Our target is a bacterial protein known as a virulence factor domain-containing protein, and the sequence we use may be just one domain of it. The site spans helices, strands and the loops between them, and it mixes aromatic and aliphatic side chains with polar and acidic ones.

Here is the target: MAVYQVLYWRDIPAQVRVFGGSSGGRRPLSRPMPDWFQQEIDRVAMRDGLTGTDAYLDEWQWSGKQEWPGEEEEVEAVAEAVLKQLEDGYDRG

And here is the nanobody we start from: DVQLVESGGGLVQPGGSLRLSCAASGRTDDIIIMGWFRQAPGKEREFIGAILIDIDYIYYAVSEKGRFTISRDNSKNTLYLQMNSLRPEDTAVYYCAALVSTGNSTYSSADRYWGQGTLVTVSS

Computed backbone of the complex, before any changes:
């Protein structure tokens, strides 16, 4: 059973990391969201005047650890599924 | 905790280059992001760029285009800032920062750490 976390900047996901179910000592697998998410973070930070201050760093936050609900345990496959779920659920509006 | 030590600052002529280093020590496995900032006299601290450590994804401030490059050495937990074509207005104290995960049962929170800064002076 795989566990994952999502790195957010405000409400914008930037990357996921997935912990292998059988390996407590291995580094988690990390994967970025598609590039337009990073571009959106940059756009919002510029719009809101955060890029000239250290407040920009204060907005980064890992989600709590979450269990992937499916039976898939391959960390790469889980990461891809999480990335797709996050992208499909993101409202650009 | 995490300690950050900048080095590489100094006096350089306009048009010159410098490479700044930031060495991280302590709980380096918990670092989420490292970045560079600068503060010129009488101005607010300005973001230059940052790197997501786990994936080596680099964010640059939109205003920084082409003269500054961020890189790092994974084996030494060292972040670099390569500065080219330096101008007098680049004169500032340059700071390294790190965001370090503190973790909890529901949401991970993070603490911000700063280095002491290294002075870069661009003048004839």
């Amino acid at each position: 059973m795989a566990v994952y976390q999502v790195l957010y900047w405000r409400d914008i996901p930037a990357q996921v990391r997935v912990f292998g179910g059988s390996s407590g000592g291995r580094r988690p697998l990390s994967r970025p969201m598609p590039d337009w998410f990073q571009q959106e973070i940059d756009r919002v930070a510029m719009r809101d005047g955060l890029t000239g201050t250290d407040a920009y760093l204060d907005e980064w936050q890992w989600s709590g650890k979450q269990e992937w609900p499916g039976e898939e345990e391959e960390v790469e496959a889980v990461a891809e599924a999480v990335l797709k779920q996050l992208e499909d659920g993101y409202d650009r509006g | 905790d995490v300690q950050l030590v900048e080095s590489g600052g100094g006096l350089v002529q306009p048009g010159g280059s410098l490479r700044l280093s930031c060495a991280a020590s302590g709980r380096t496995d918990d670092i989420i992001i490292m970045g560079w900032f600068r503060q010129a006299p009488g101005k607010e601290r300005e973001f230059i760029g940052a790197i997501l450590i786990d994936i080596d994804y680099i964010y640059y401030a939109v205003s920084e285009k082409g003269r500054f490059t961020i890189s790092r050495d994974n084996s030494k937990n060292t972040l670099y800032l390569q500065m080219n074509s330096l101008r007098p207005e680049d004169t500032a104290v340059y700071y390294c920062a790190a965001l370090v995960s503190t973790g909890n049962s529901t949401y991970s929170s993070a603490d911000r750490y700063w280095g002491q800064g290294t002075l870069v002076t661009v003048s004839s």

Every structure you will meet, and every verdict on whether binding rises, falls or holds, is computed rather than measured. Each candidate is built on the running best and compared with it, beginning with this nanobody.

## Candidate 1

We begin with L52E+Y59V, which is predicted to impair binding. In the starting design, the binder's Leu52 rests against target Leu7, and its Tyr59 lies against target Gln38 and Trp60. The candidate cannot be placed reliably, so we can only infer that adding a charge beside a leucine, removing an aromatic ring, or both, spoils the packing.

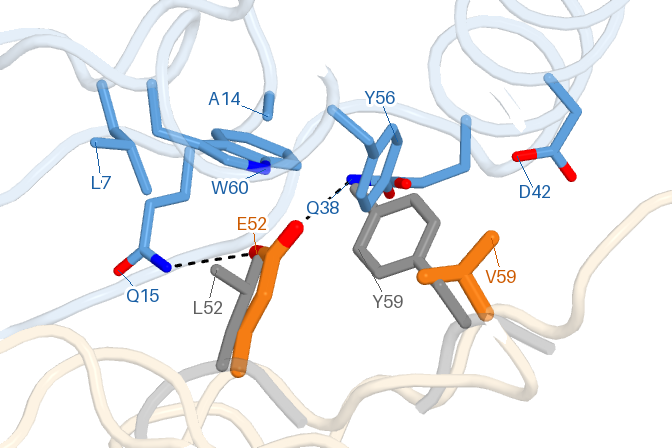
L52E+Y59V is shown with old side chains in gray, new ones in orange, and target residues, including Leu7, Gln38 and Trp60, in blue. Dashes in these pictures mark polar contacts in a single prediction; the discussion ignores those that don't recur across predictions.

## Candidate 2

Y57Q+Y59K scores below the running best. Both binder tyrosines, in CDR2, originally lean on target Gln38, and without them no dependable pose emerges. Flexible polar chains may be poor substitutes for those broad rings.

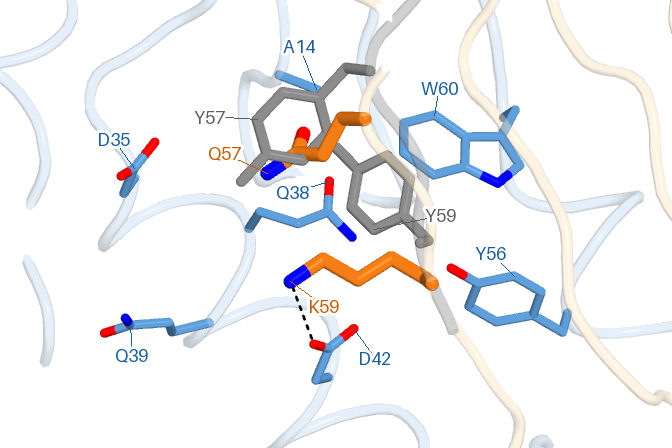
Y57Q+Y59K appears near target Asp35, Gln38 and Trp60.

## Candidate 3

L52V+Y107E scores about level with the running best, so we keep the starting design. Binder position 52 trades target Leu7 for Trp60, while position 107 gives up target Ser63. The pose shifts, and the framework loses packing against target Met46, Thr51 and Tyr56. The contacts don't explain why this costs so little.

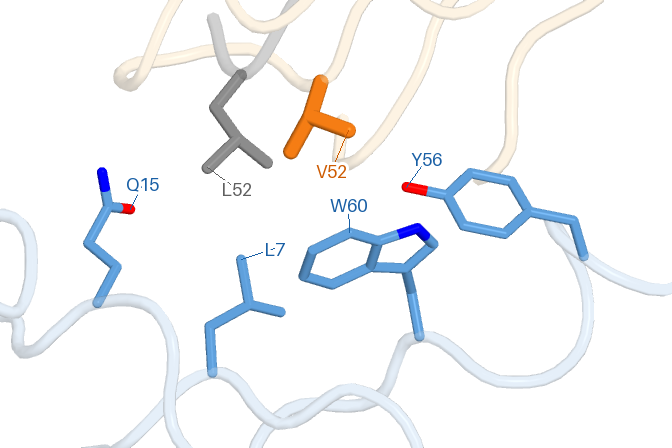
L52V is drawn with target Leu7, Gln15, Tyr56 and Trp60.

## Candidate 4

Next comes I33F+I55H, predicted to destabilize the complex. The binder's Ile33, in CDR1, normally meets target Leu57 and Trp60, and its Ile55, in CDR2, meets target Gln15, Ser30 and Pro32. The new arrangement is too uncertain to read, but rings may fit badly where branched aliphatic chains sat.

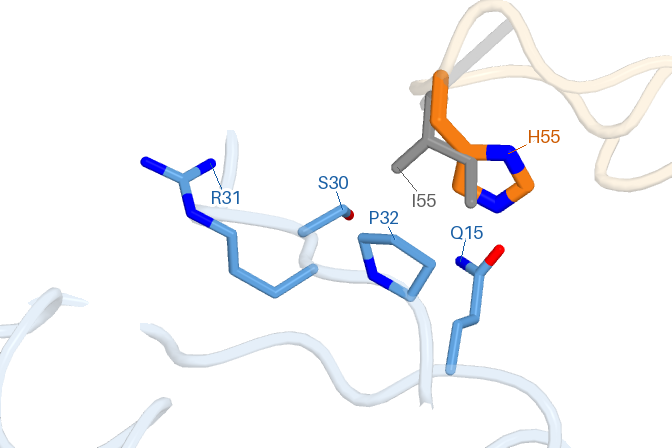
I55H is laid onto the earlier pose beside target Gln15, Ser30 and Pro32.

## Candidate 5

With T106F+Y107N, predicted binding is essentially unchanged, and neither replacement is kept. In CDR3, Thr106 shares a backbone hydrogen bond with target Gly64, whereas phenylalanine only grazes target Gln61 and Gly64. Binder Asn107 lets go of target Ser63, and some packing on target Leu7 and Thr51 also disappears. This stretch of the loop seems forgiving.

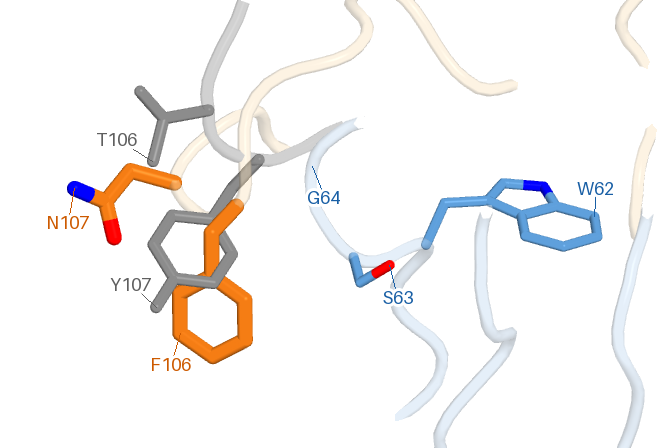
T106F+Y107N is shown by target Trp62, Ser63 and Gly64, with the old binder laid onto the new pose.

## Candidate 6

L52Y+Y57E is inferior by the score. The original binder residues touch target Leu7 and Gln38, respectively, and we have no trustworthy pose for their successors. Tyrosine may crowd position 52, or glutamate may be repelled by nearby target Asp35.

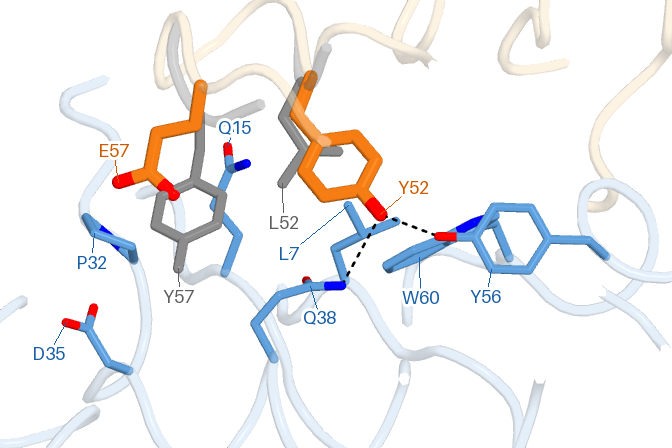
L52Y+Y57E sits among target Leu7, Asp35, Gln38 and Trp60.

## Candidate 7

L52Y+S101N is predicted to impair binding. Beforehand, binder Leu52 contacts target Leu7, while binder Ser101 merely brushes target Trp62; afterward, the placement is uncertain. Tyrosine at 52 again raises the suspicion of crowding, though we haven't seen it alone.

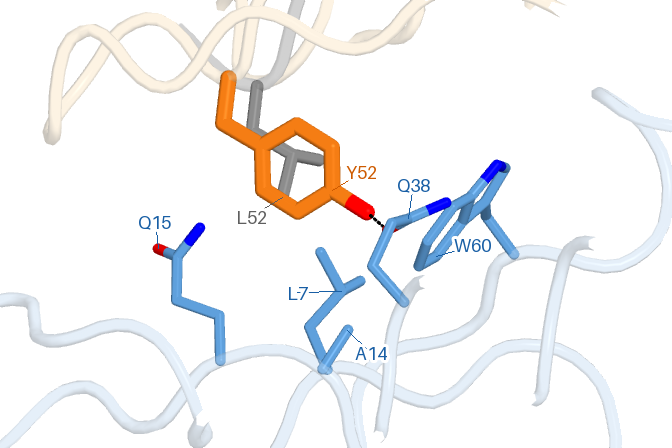
L52Y is shown with target Leu7, Gln15 and Trp60.

## Candidate 8

S101T+Y107E comes out roughly even by the score, and the starting design stays. Binder Thr101 skims target Trp62, as serine did, and now also target Arg17. Binder Glu107 finds no lasting partner. The tyrosine's contact with target Ser63 once more looks dispensable.

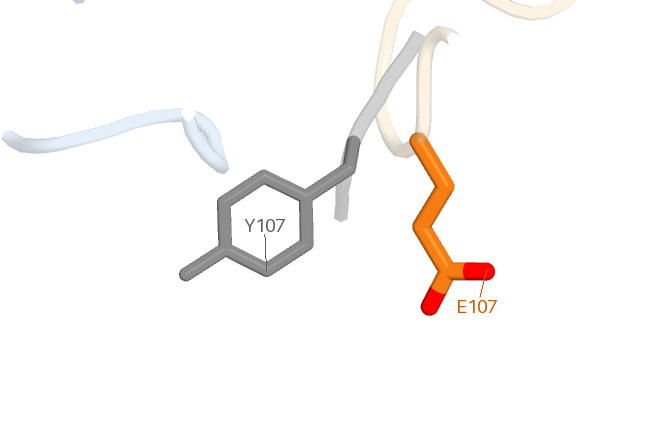
Y107E is shown with the old binder laid onto the new pose and no target residue near enough to draw.

## Candidate 9

Now take L52F+S108G, which scores below the running best. Binder Leu52 lies against target Leu7, and binder Ser108 both touches target Trp62 and pairs with it backbone to backbone. The candidate yields no convincing pose. Extra bulk at 52 could be responsible, as could glycine loosening CDR3.

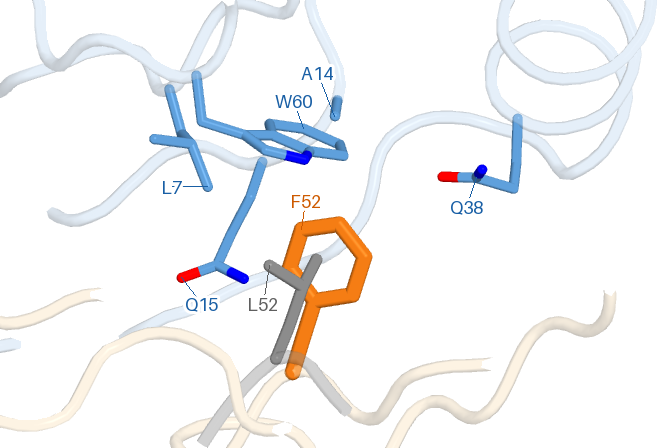
L52F appears beside target Leu7, Ala14 and Trp60.

## Candidate 10

A110N+R112K is predicted to stabilize the complex greatly, and it becomes the running best. In CDR3, Ala110 has no steady partner, but asparagine reaches the backbone of target Trp60 with a hydrogen bond. Binder Lys112 keeps arginine's salt bridges to target Asp54 and Asp58, while giving up its packing on target Asp54 and Leu57 and its bond to that aspartate's backbone.

Elsewhere, new hydrogen bonds link binder Tyr59 to target Gln38, and the side chain of binder Ser108 to the backbone of target Trp62. Plausibly CDR3 now sits more snugly along the target strand, although we cannot divide the credit between the replacements.

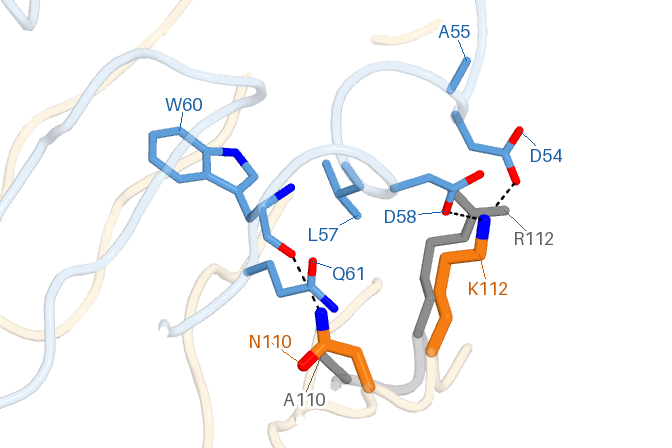
A110N+R112K is drawn with target Asp54, Leu57, Asp58 and Trp60.

## Candidate 11

Against this new running best, D54E+S108E is inferior by the score. The binder's own residue 54 keeps its hydrogen bonds to target Gln15 and Ser30, and exchanges packing on that serine for a salt bridge to target Arg17. Binder Glu108 bonds through its backbone to target Gln61 but loses serine's packing and its bond to target Trp62. The added salt bridge apparently cannot cover the losses.

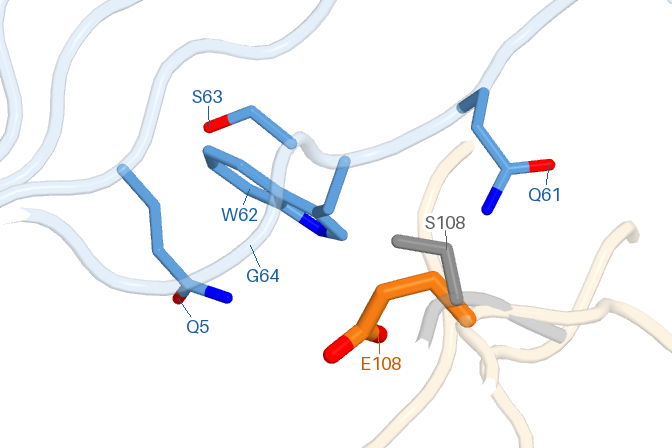
S108E is shown near target Gln61, Trp62 and Ser63.

## Candidate 12

S108Q+N110T is predicted to destabilize the complex. Binder Gln108 still rests on target Trp62 and gains a backbone bond to target Gln61, while binder Thr110 hardly reaches target Trp60. The side-chain bonds to the backbone of those tryptophans are gone, which suggests that length and geometry matter here as well as polarity.

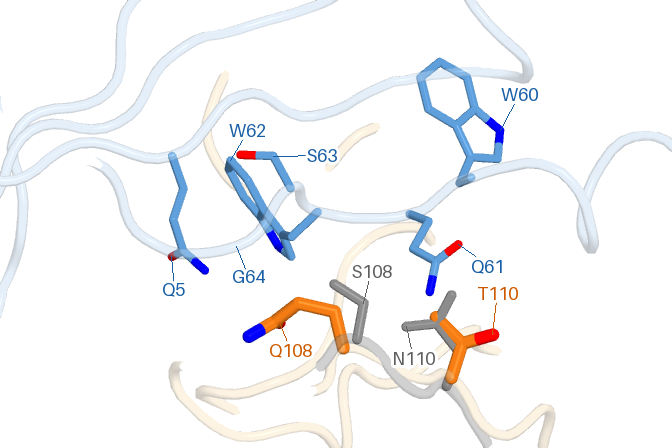
S108Q+N110T lies alongside target Trp60, Gln61 and Trp62.

## Candidate 13

I55G+S108T scores far below the running best. Binder Thr108 preserves the bond to the backbone of target Trp62 and adds hydrogen bonding to target Gln61. Glycine, however, removes binder Ile55's packing against target Gln15 and Pro32, and binder Tyr59 loses its bond to target Gln38. A hollow left in CDR2 is the likelier cause, though it isn't tested separately.

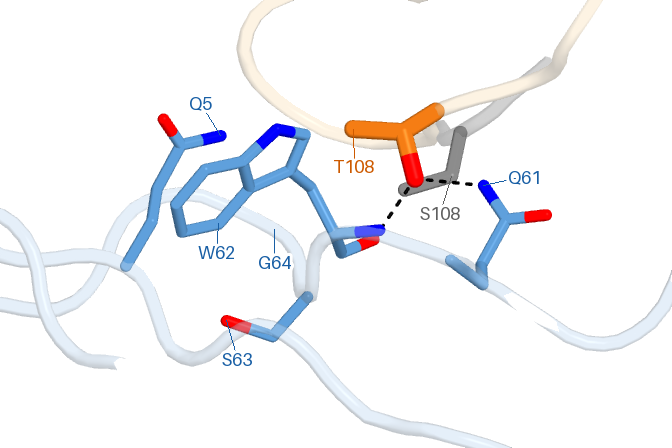
S108T appears with target Gln5, Gln61 and Trp62.

## Candidate 14

For I32M+S108E, the prediction is impaired binding. In CDR1, Met32 covers target Leu7 and Trp62, as isoleucine does. Binder Glu108 finds a hydrogen bond to target Gln5 and still touches target Trp62, but no longer bonds to its backbone. That may be a poor trade.

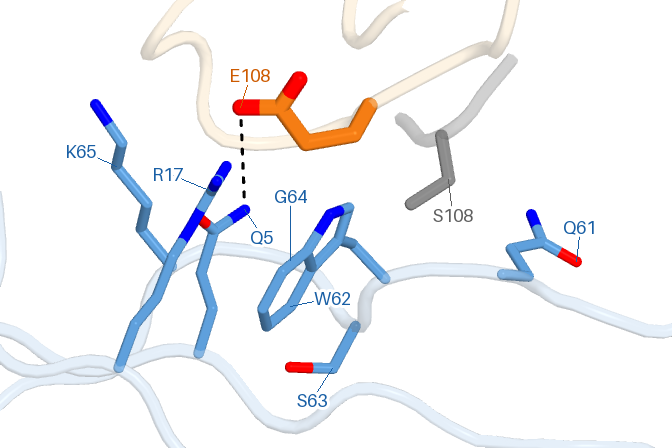
S108E is drawn among target Gln5, Arg17, Gln61 and Trp62.

## Candidate 15

I33V+M34Q is inferior by the score. Binder Val33 retains the contacts with target Leu57 and Trp60, and binder position 34 has no steady target contact either way. Packing grows around target Leu57 and is lost at target Ser30, so the contacts give no clear explanation. This methionine usually points into a nanobody's core, where glutamine might be unwelcome.

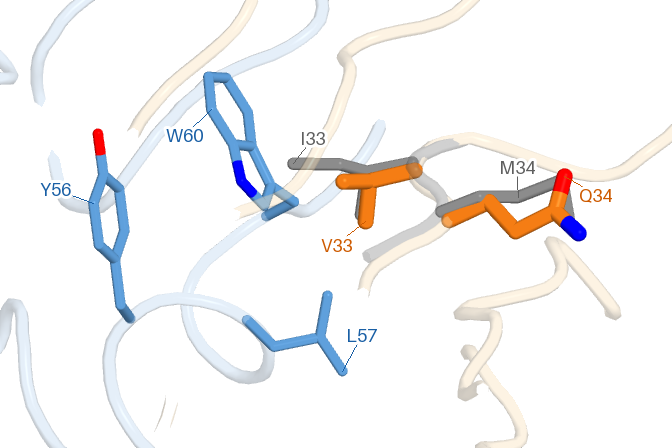
I33V+M34Q is shown with target Tyr56, Leu57 and Trp60.

## Candidate 16

L52W+K112N is predicted to destabilize the complex severely. In the running best, binder Leu52 nestles against target Trp60, and binder Lys112 pairs with target Asp54 and Asp58. No reliable pose remains. Crowding by the large indole and loss of the positive charge could both contribute.

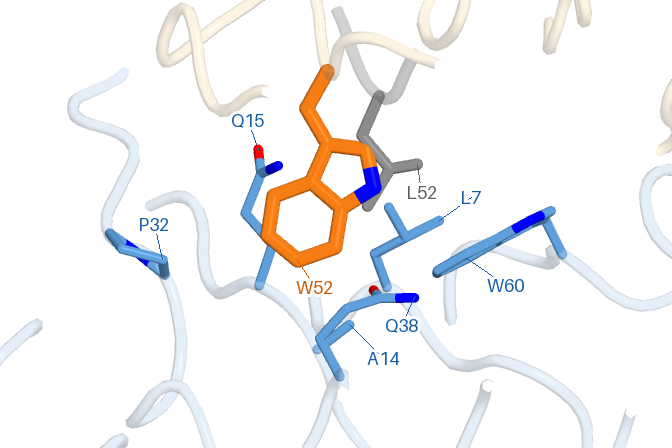
L52W appears near target Leu7, Pro32 and Trp60.

## Candidate 17

L99M+S108D scores below the running best. Position 99, in CDR3, moves its contact from target Trp60 to Leu57. Binder Asp108 keeps none of serine's hold on target Gln61 and Trp62, so even a short acidic side chain seems ill suited to this strand.

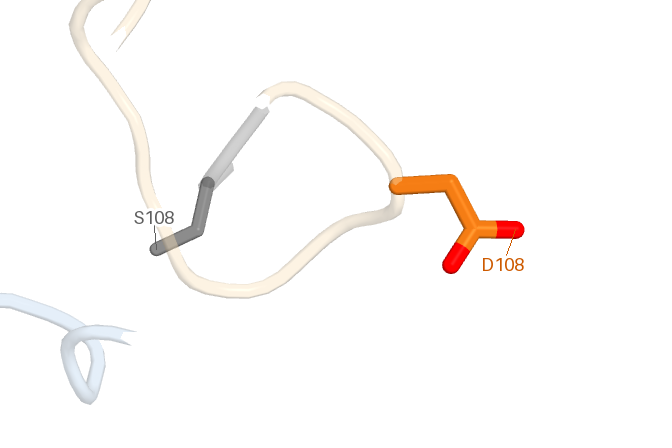
S108D is shown with the old binder laid onto the new pose and no target residue within drawing range.

## Candidate 18

I32L+I33H is predicted to impair binding. Binder Leu32 keeps target Trp62 but swaps Leu7 for Trp60, while binder His33 keeps target Leu57 and loses Trp60. The pose shifts, carrying framework Phe47 off target Thr51 and Tyr56 and onto Thr53 and Leu57. As with phenylalanine earlier, a ring at 33 may be an awkward shape.

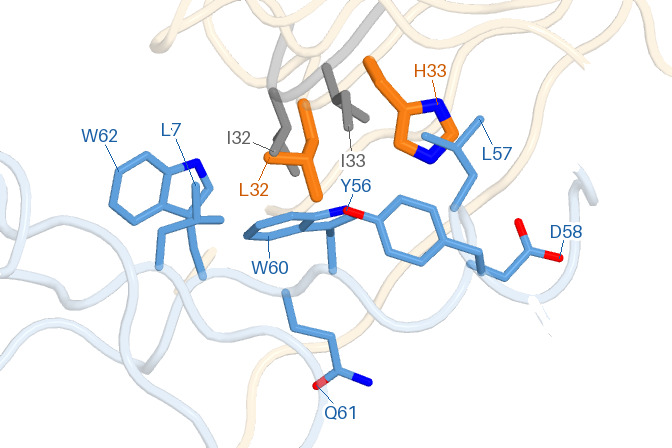
I32L+I33H is drawn with target Leu7, Leu57, Trp60 and Trp62.

## Candidate 19

I33V+Y57R is predicted to improve binding, and both replacements are carried forward. Binder Val33 maintains the contacts with target Leu57 and Trp60. Where binder Tyr57 simply leans on target Gln38, arginine lies against target Pro32 and Gln38, hydrogen bonds to that glutamine and the backbone of target Met33, and forms a salt bridge with target Asp35.

Target Gln38 also exchanges its bond to binder Tyr59 for one to the backbone of binder Ile58, and binder Leu99 and Lys112 close in on target Leu57. Arginine's reach and charge probably explain the gain, but valine may contribute too.

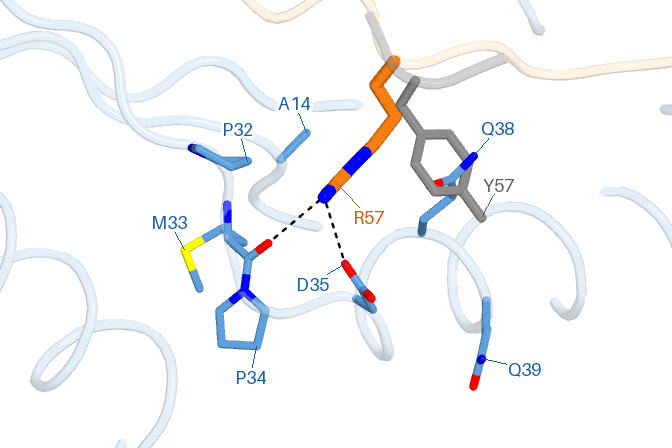
Y57R is shown beside target Pro32, Met33, Asp35 and Gln38.

## What this target wants

The best design overall carries I33V+Y57R+A110N+R112K. It scores far above the start, and its interface is predicted with moderate confidence.

Here is its sequence: DVQLVESGGGLVQPGGSLRLSCAASGRTDDIIVMGWFRQAPGKEREFIGAILIDIDRIYYAVSEKGRFTISRDNSKNTLYLQMNSLRPEDTAVYYCAALVSTGNSTYSSNDKYWGQGTLVTVSS

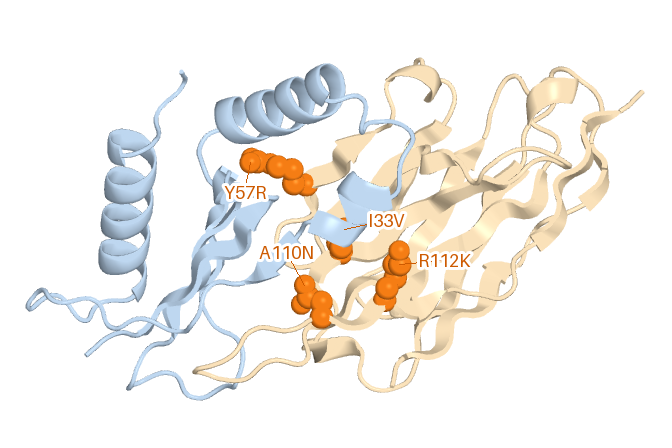
The whole final complex shows the target in pale blue and the binder in pale orange, with side chains that differ from the start as orange spheres.

So what do the predictions favor, remembering that replacements always came in pairs? First, they favor a CDR3 whose small, neutral polar side chains bond to the target's backbone: binder Ser108 to target Trp62, and binder Asn110 to target Trp60. Second, they favor positive charges facing the acidic helices, with binder Arg57 at target Asp35, binder Lys112 at target Asp54 and Asp58, and framework Arg45 also at target Asp54.

Third, they favor aliphatic side chains at binder positions 32, 33, 52 and 99, covering target Leu7, Leu57, Trp60 and Trp62, with binder Ile55 against target Pro32. The binder's aromatic Tyr59, Phe37 and Phe47 extend that packing around target Tyr56 and Leu57.

Binder positions 101, 106 and 107 appear to leave room for change. The predictions disfavor designs that put a ring at 33, a ring or an acid at 52, or glycine or histidine at 55, and those that give up Tyr59, Ser108 or the positive charge at 112.